The target was an ArsR/SmtB family transcription factor from Microbacteriaceae.

Target sequence: MERSILVDSTATPAITPEDADVARAVRVLALLAEPTRFRIILATQYGPMSVNHLADIVERSPAAVSQHLAKLRAAGLVRRESHGNQAFYSAVDEHAIAIAHAVAMQAEHHADGTSSQHHAGENPT

Starting nanobody, numbered sequentially along the chain: QVQLVESGGGSVQAGGSLRLSCAASGNTSSLDPMGWFRQGPGKEREGVASIIRIVDLKYYTDSVKGRFTISQDNAKNTIYLQMNSLKPEDTAMYFCAGAPPGGGPLDKPESYSYWGRGTQVTVSS

A model of the two together, with the target as the first chain:
Amino acid sequence: MERSILVDSTATPAITPEDADVARAVRVLALLAEPTRFRIILATQYGPMSVNHLADIVERSPAAVSQHLAKLRAAGLVRRESHGNQAFYSAVDEHAIAIAHAVAMQAEHHADGTSSQHHAGENPT
Amino acid sequence: QVQLVESGGGSVQAGGSLRLSCAASGNTSSLDPMGWFRQGPGKEREGVASIIRIVDLKYYTDSVKGRFTISQDNAKNTIYLQMNSLKPEDTAMYFCAGAPPGGGPLDKPESYSYWGRGTQVTVSS
């Protein structure tokens, strides 16, 4: 068995391009690991939308959606464009949408395979 | 390999209701979002309503919001459009459409890869 296959006890200070790429990818996943941001990312496939429109779609307050959009924008996952007095948000590209959809598909598969007759808990609103 | 079949169209007087159905068959894992488009006489095809099926997120064009309701039955791979308070200007051929994940804004019909043949809705005054 290769000695370093799973564990490395020696710290290395070097930062490689591949390590920076992985760190960026992990940050994207961390941002998607929040239910409202997850829904916002999926909803962006409907096209550019205001905070109020996204709030209606994801059923959260505009203030909460605005805070989530700020995080998504800082990470480069959505862009903001102004038209008149309104700001509109859209996905930068389709990759985060595809990731969120794949994760949702995987999660549904596990639910179907382990519980087919019971609805666990109530829907949060 | 994906087939979409609409039903439920017909003629109704203004103020009436109709319910459209769209049954999907084949590889339905590539059908998210799904939606309804319409084309009136001498008009371009326009989006009406869409649903991101995996998380049940719904979107409506302004002209139908509050009157139309999109819904789904995932066990039957079917989406529905409940149309209430119909107006003569709702007269159109109604099409069911689907796109793979990451596609599907309502203002870009070209981003939808799968289409039904349509069902006629006629609203008389």
């Amino acid at each position: 068995m290769e000695r370093s296959i799973l564990v490395d006890s020696t710290a290395t200070p070097a930062i490689t391009p591949e390590d920076a790429d992985v760190a960026r990818a992990v940050r994207v996943l961390a941002l998607l690991a929040e239910p409202t941001r997850f829904r916002i990312i999926l909803a962006t496939q409907y096209g550019p939308m205001s905070v109020n429109h996204l709030a209606d779609i994801v059923e959260r307050s505009p203030a909460a959606v605005s805070q989530h959009l700020a995080k998504l924008r800082a990470a480069g996952l959505v862009r903001r464009e102004s038209h008149g007095n309104q700001a509109f948000y859209s996905a930068v590209d389709e990759h985060a949408i595809a990731i969120a959809h794949a994760v949702a598909m995987q999660a549904e598969h596990h639910a179907d395979g382990t519980s087919s007759q019971h609805h666990a808990g109530e829907n949060p609103t | 390999q994906v087939q979409l079949v609409e039903s439920g169209g017909g003629s109704v007087q203004a103020g009436g209701s109709l319910r459209l159905s769209c049954a999907a068959s084949g590889n339905t894992s590539s059908l998210d979002p799904m939606g309804w488009f319409r084309q009136g006489p001498g008009k371009e095809r326009e989006g009406v309503a869409s649903i991101i099926r995996i998380v049940d997120l719904k979107y409506y064009t302004d002209s139908v919001k509050g009157r139309f309701t999109i819904s789904q039955d995932n066990a039957k791979n079917t989406i529905y459009l409940q149309m209430n308070s119909l107006k003569p200007e709702d007269t159109a051929m109604y099409f069911c459409a689907g796109a793979p994940p990451g596609g599907g804004p309502l203002d870009k019909p070209e981003s939808y890869s799968y289409w039904g043949r349509g069902t006629q809705v006629t609203v008389s005054s």

All structures and outcomes here were computed by a structural model, so the effects are plausible predictions that no measurement has confirmed.

In the first round, the change P33L in the binder's CDR1 made the modelled interaction stronger. Pro33 had rested against the target's Gln45, whereas Leu33 lay against the neighboring Tyr46, and the whole binder shifted. Its Asp32 left target His101 to hydrogen-bond with Tyr46, its Ile52 reached target Ala43, and its framework Asn74 formed a hydrogen bond with target Glu108, although binder Ser50 lost a backbone hydrogen bond to Tyr46. Leucine suits an aromatic neighbor, but the gain may have owed as much to the new seating. This design became the incumbent.

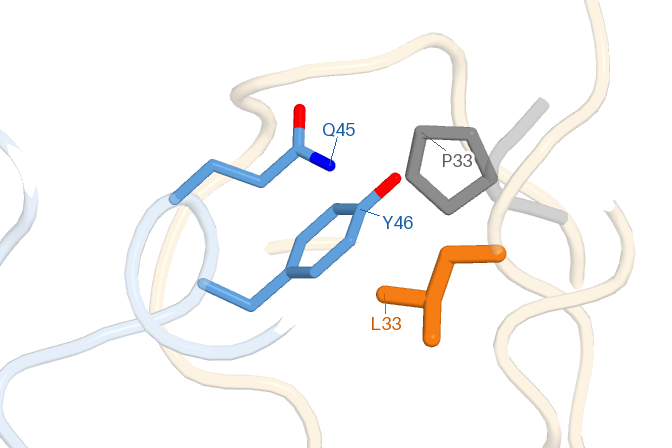
P33L beside Gln45 and Tyr46, with the old side chain in gray, the new one in orange and the target's residues in blue. Each close-up shows one of several predicted models, with close polar atoms joined by dashes; the text counts only contacts that most of the models share.

Round two paired L33A with G102N in CDR3, and predicted affinity fell sharply. The model could no longer place the binder reliably. Alanine shortened the side chain that had met target Tyr46, while asparagine replaced a glycine whose backbone had hydrogen-bonded to target Gln45. Either change could have been responsible, and neither was kept.

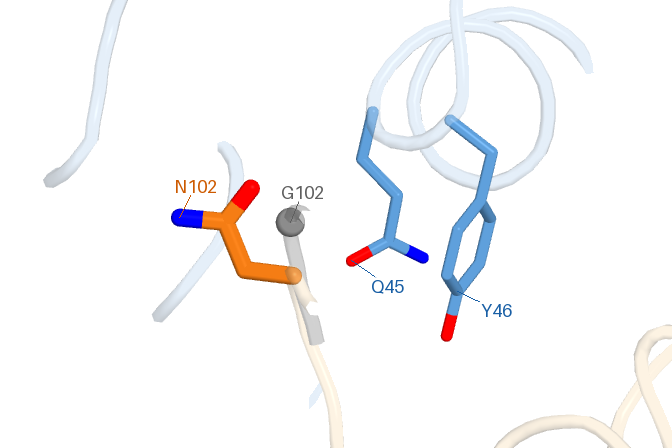
G102N with the target's Gln45 and Tyr46.

With P101R and G103S, both in CDR3, the third round scored above the incumbent. Arg101 lay against the target's His101, as the proline had, and Ser103 only grazed target Tyr46, like the glycine before it. The new contact came further along the loop, where binder Leu106 settled against Tyr46. Replacing a proline and a glycine alters the shapes a loop can take, which may explain this, though the credit could not be divided. Both changes were carried forward.

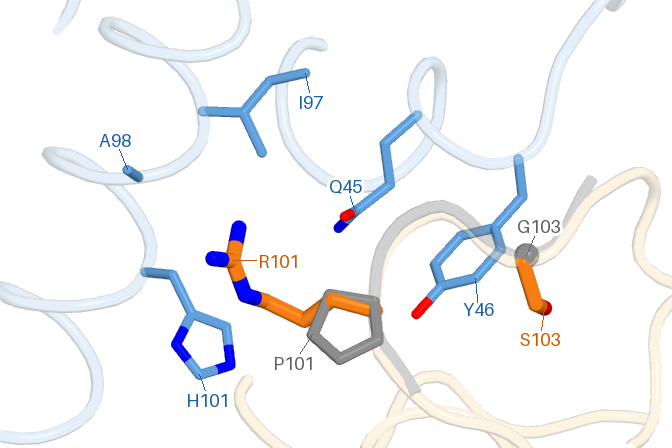
P101R and G103S near the target's Gln45, Tyr46, Ile97, Ala98 and His101.

Round four tried I54W in CDR2, which was computed to be unfavorable. Ile54 had lain along a target helix, touching His101, Ala104 and Met105. Tryptophan kept those partners and added Glu108, while binder Asp32 regained its hydrogen bond to target His101 and binder Arg101 reached target Ala98. The added contacts did not explain the loss, though the rigid indole may have been too bulky to sit comfortably. Ile54 stayed.

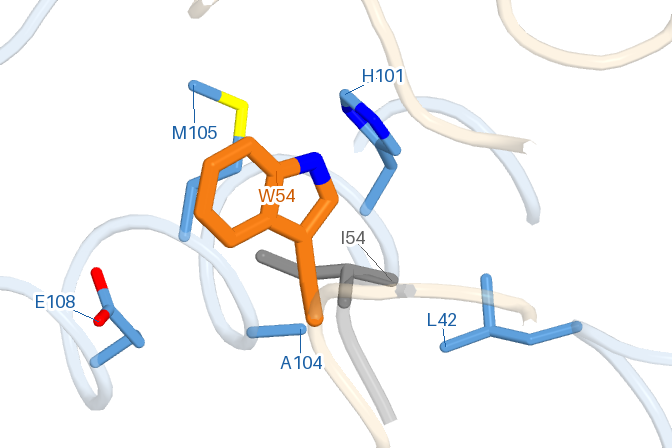
I54W among the target's Leu42, His101, Ala104, Met105 and Glu108.

R101K and L106K came together in round five, and the modelled interaction became much weaker. Lys101 kept the positive charge and the contact with target His101. Lys106 formed a backbone-to-backbone hydrogen bond with target Tyr46 but gave up leucine's packing against Tyr46 and Met49, and binder Ile52 lost target Ala43. A charged group may have been a poor match for that largely nonpolar patch, or lysine a poor substitute for arginine. The pair was discarded.

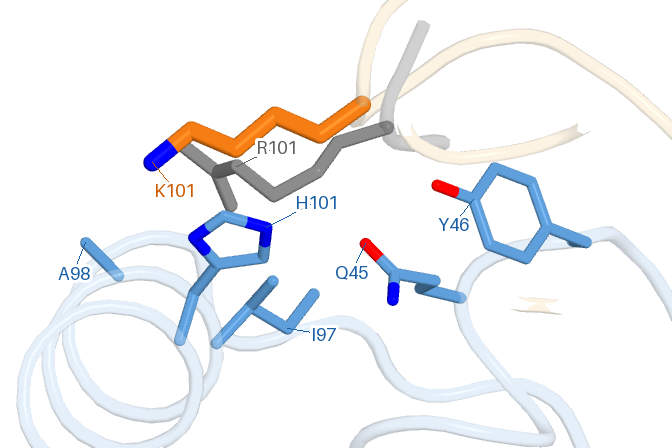
R101K with the target's Gln45, Tyr46, Ile97, Ala98 and His101.

The sixth round, I54E with G102M, scored far below the incumbent and yielded no dependable binding arrangement. Glutamate put a negative charge where isoleucine had met the target's Ala104 and Met105, not far from the acidic Glu108. Methionine replaced the glycine bonded to target Gln45. Charge repulsion was a plausible cause, but the two changes were not separated, and both were dropped.

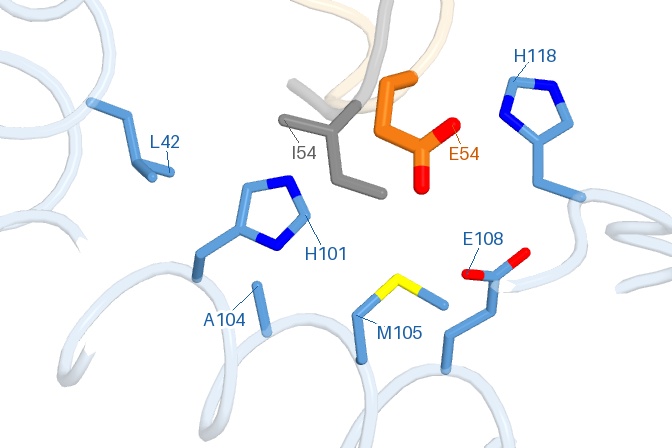
I54E amid the target's Leu42, His101, Ala104, Met105, Glu108 and His118.

In round seven, G102P and P105V brought a steep fall in predicted affinity, and the binder's position became uncertain. Binder Gly102 had made its backbone hydrogen bond to target Gln45, and Pro105 had brushed the target's Tyr46, Gly47 and Pro48. Proline restricts the backbone and has no amide hydrogen to donate, so in effect moving it within CDR3 may have distorted the loop. The incumbent stood.

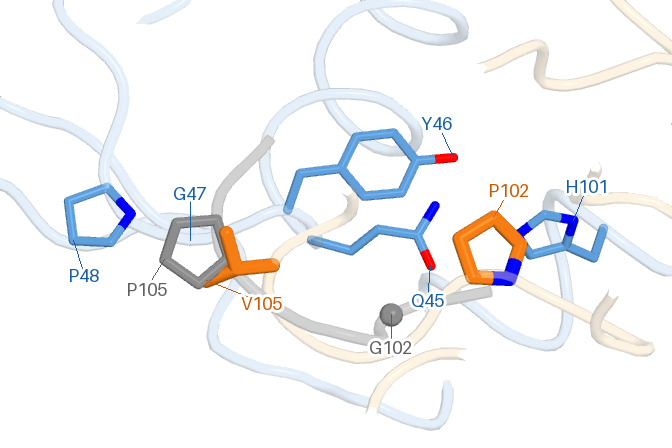
G102P and P105V near the target's Gln45, Tyr46, Gly47, Pro48 and His101.

Round eight made the single change R101F, computed to be strongly unfavorable. Phenylalanine retained arginine's contact with target His101 and also touched Gln45 and Ile97, while binder Ile54 traded target His101 for Glu108. The wider packing did not account for the result. The position may have needed arginine's particular combination of reach and hydrogen-bonding groups, which the earlier lysine also lacked. Arg101 was retained.

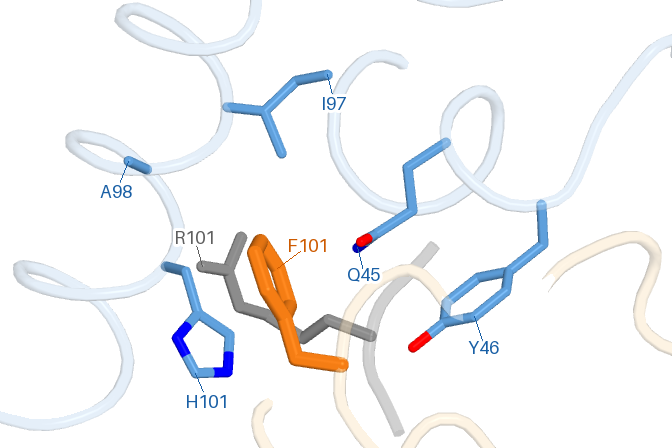
R101F beside the target's Gln45, Tyr46, Ile97, Ala98 and His101.

The modelled interaction weakened in round nine, with I52L in CDR2. Isoleucine had fitted against the target's Ala43 and Tyr46. Leucine kept Tyr46 but exchanged Ala43 for Leu42, and binder Asp32 again hydrogen-bonded to target His101. The two side chains are alike in size and hydrophobicity, which suggested that isoleucine's branch near the backbone fitted this stretch of helix better. Ile52 remained.

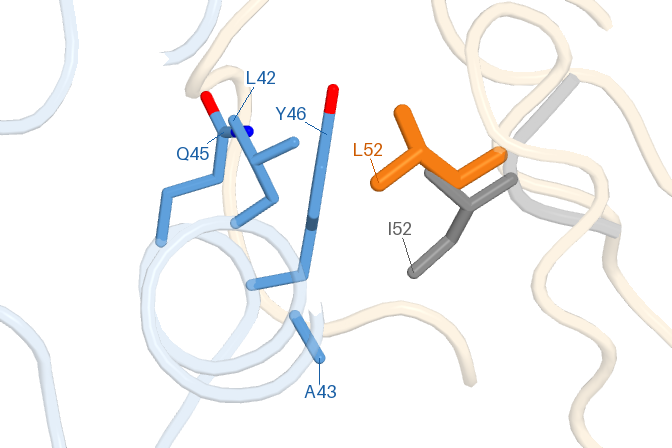
I52L against the target's Leu42, Ala43, Gln45 and Tyr46.

G102K, in round ten, left predicted affinity about where it was. In place of glycine's backbone hydrogen bond to target Gln45, lysine laid its chain against Gln45 and Ile97 and formed a salt bridge with target Glu94. Binder Leu106 also gained a backbone hydrogen bond with target Tyr46. These gains may simply have offset the lost bond and flexibility. The change was not adopted, but it showed that glycine was not indispensable here, so the earlier paired losses could not be blamed merely on its removal.

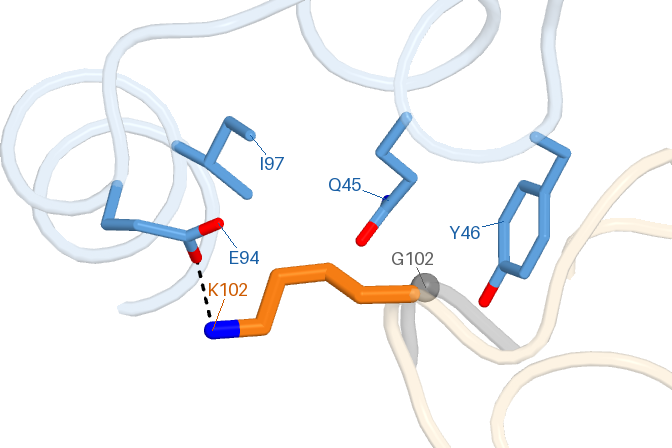
G102K with the target's Gln45, Tyr46, Glu94 and Ile97.

Round eleven introduced S103D and G104E into CDR3 and scored far below the incumbent, with no trustworthy model of the complex. Binder Ser103 and Gly104 had only skimmed target Tyr46, so little direct contact was at stake. Adjacent negative charges, or the loss of a flexible glycine, may instead have upset the loop's shape. Neither change survived.

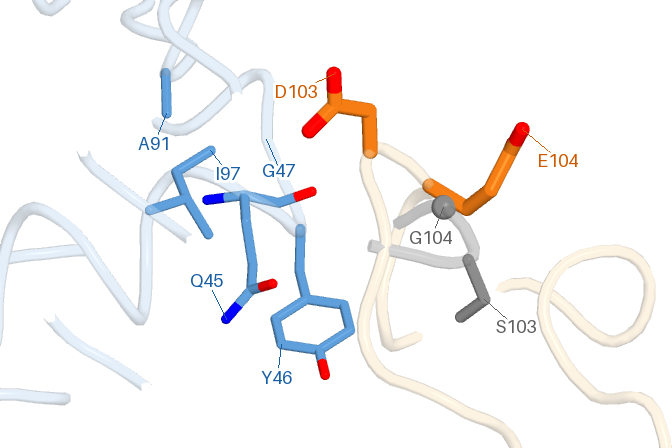
S103D and G104E, laid onto the earlier design's pose, near the target's Gln45, Tyr46, Gly47, Ala91 and Ile97.

The twelfth round combined I54T and L106Y, with essentially no effect on the modelled interaction. The smaller, more polar Thr54 kept target Met105 but lost His101 and Ala104. Tyr106 preserved leucine's contacts with target Tyr46 and Met49, reached His53, and added a backbone hydrogen bond with Tyr46. Binder Tyr59 exchanged target His53 for Met49 and hydrogen-bonded to the backbone of Ala43, which binder Ile52 no longer touched. Losses and gains may have cancelled, and the incumbent was unchanged.

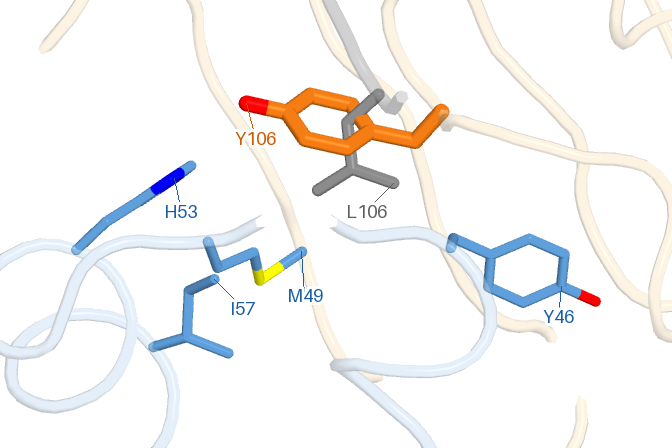
L106Y with the target's Tyr46, Met49, His53 and Ile57.

In round thirteen, V55A and Y59L were made in CDR2, and predicted affinity rose. Val55 had pressed on the target's Phe38 and Leu42, whereas alanine only brushed Leu42, which binder Ile54 now reached. Leu59 kept tyrosine's contacts with target His53 and Ile57. In CDR3, Arg101 gained a hydrogen bond to target His101, while Leu106 lost target Met49. The smaller side chains may have let the binder settle more comfortably, although neither was tested alone. Both entered the incumbent.

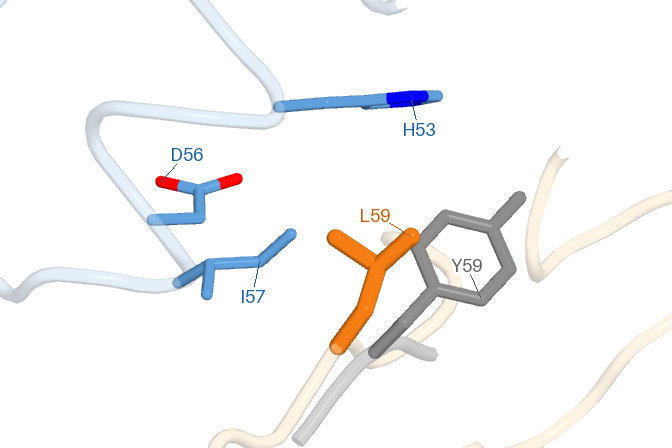
Y59L beside the target's His53, Asp56 and Ile57.

S103N followed in round fourteen and was computed to be unfavorable. Asparagine, like serine, scarcely met target Tyr46. Binder Leu106 recovered target Met49, but binder Arg101 lost its hydrogen bond to target His101. Position 103 therefore seemed to act indirectly, with a larger side chain disturbing how the loop presented the arginine. Ser103 was kept.

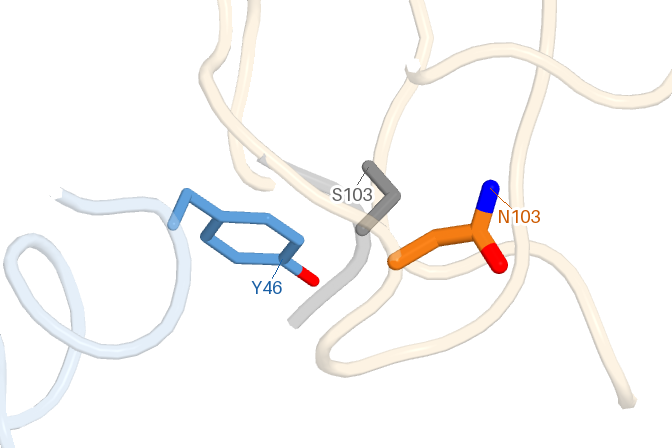
S103N near the target's Tyr46.

Round fifteen joined D32T in CDR1 to R101H, and the modelled interaction weakened greatly. Threonine preserved aspartate's hydrogen bond to target Tyr46. The binder's new histidine still touched the target's His101 but lacked arginine's hydrogen bond to it. The binder also shifted, and although its Asp62 moved away from the like-charged target Asp56, that relief was not enough. The result was consistent with a preference for arginine, without excluding a cost from D32T. Both were set aside.

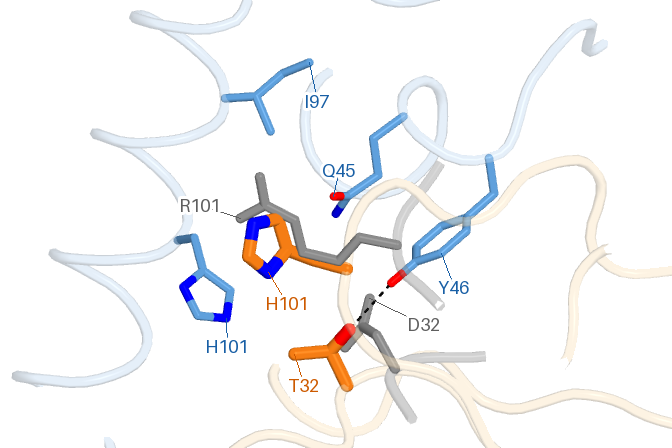
R101H and D32T with the target's Gln45, Tyr46, Ile97 and His101.

In round sixteen, I54W was tried on the updated incumbent, and predicted affinity dropped markedly. Tryptophan kept isoleucine's contacts with the target's Leu42, His101 and Ala104, added Phe38 and a hydrogen bond to His101, and lost Met105. Binder Leu106 regained target Met49. As before, new contacts did not compensate for what was probably excess bulk, and Ile54 stayed.

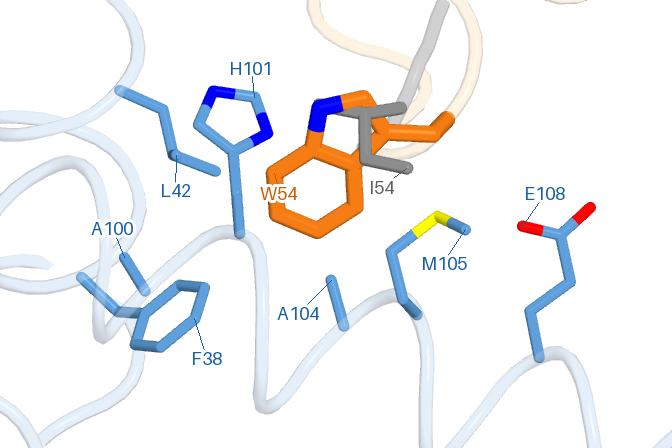
I54W among the target's Phe38, Leu42, Ala100, His101, Ala104, Met105 and Glu108.

The best design was the one from round thirteen, carrying P33L, V55A, Y59L, P101R and G103S. It scored far above the starting nanobody, and its interface was predicted with confidence.

Final sequence: QVQLVESGGGSVQAGGSLRLSCAASGNTSSLDLMGWFRQGPGKEREGVASIIRIADLKLYTDSVKGRFTISQDNAKNTIYLQMNSLKPEDTAMYFCAGAPRGSGPLDKPESYSYWGRGTQVTVSS

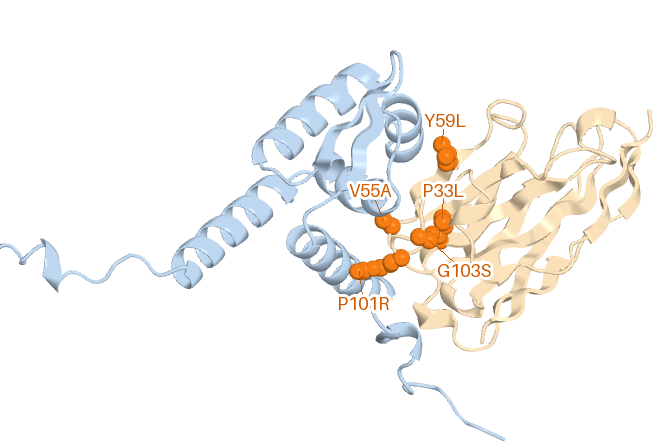
The final complex, with the target in pale blue, the binder in pale orange and the side chains that differ from the start as orange spheres.

The predictions favored a binder that surrounded target Tyr46 with aliphatic side chains, Leu33, Ile52 and Leu106, and offered it a hydrogen bond from Asp32. Binder Ile54 covered the target's Leu42, His101, Ala104 and Met105, while binder Leu57 and Leu59 met the patch formed by Arg39, His53 and Ile57. Target His101 was best served by arginine at binder position 101, with a small serine at 103 apparently supporting it. From the framework, Asn74 hydrogen-bonded to target Glu108 and Lys65 formed a salt bridge with target Asp56, though neither was varied.

The predictions argued against tryptophan at binder position 54, leucine at 52, phenylalanine at 101 and asparagine at 103. They cast less certain doubt on changes seen only in pairs, including acidic residues at 54, 103 and 104, lysine at 106, proline at 102, and lysine or histidine at 101. Overall, they favored well-fitted nonpolar side chains of modest size over bulkier ones that merely touched more of the target.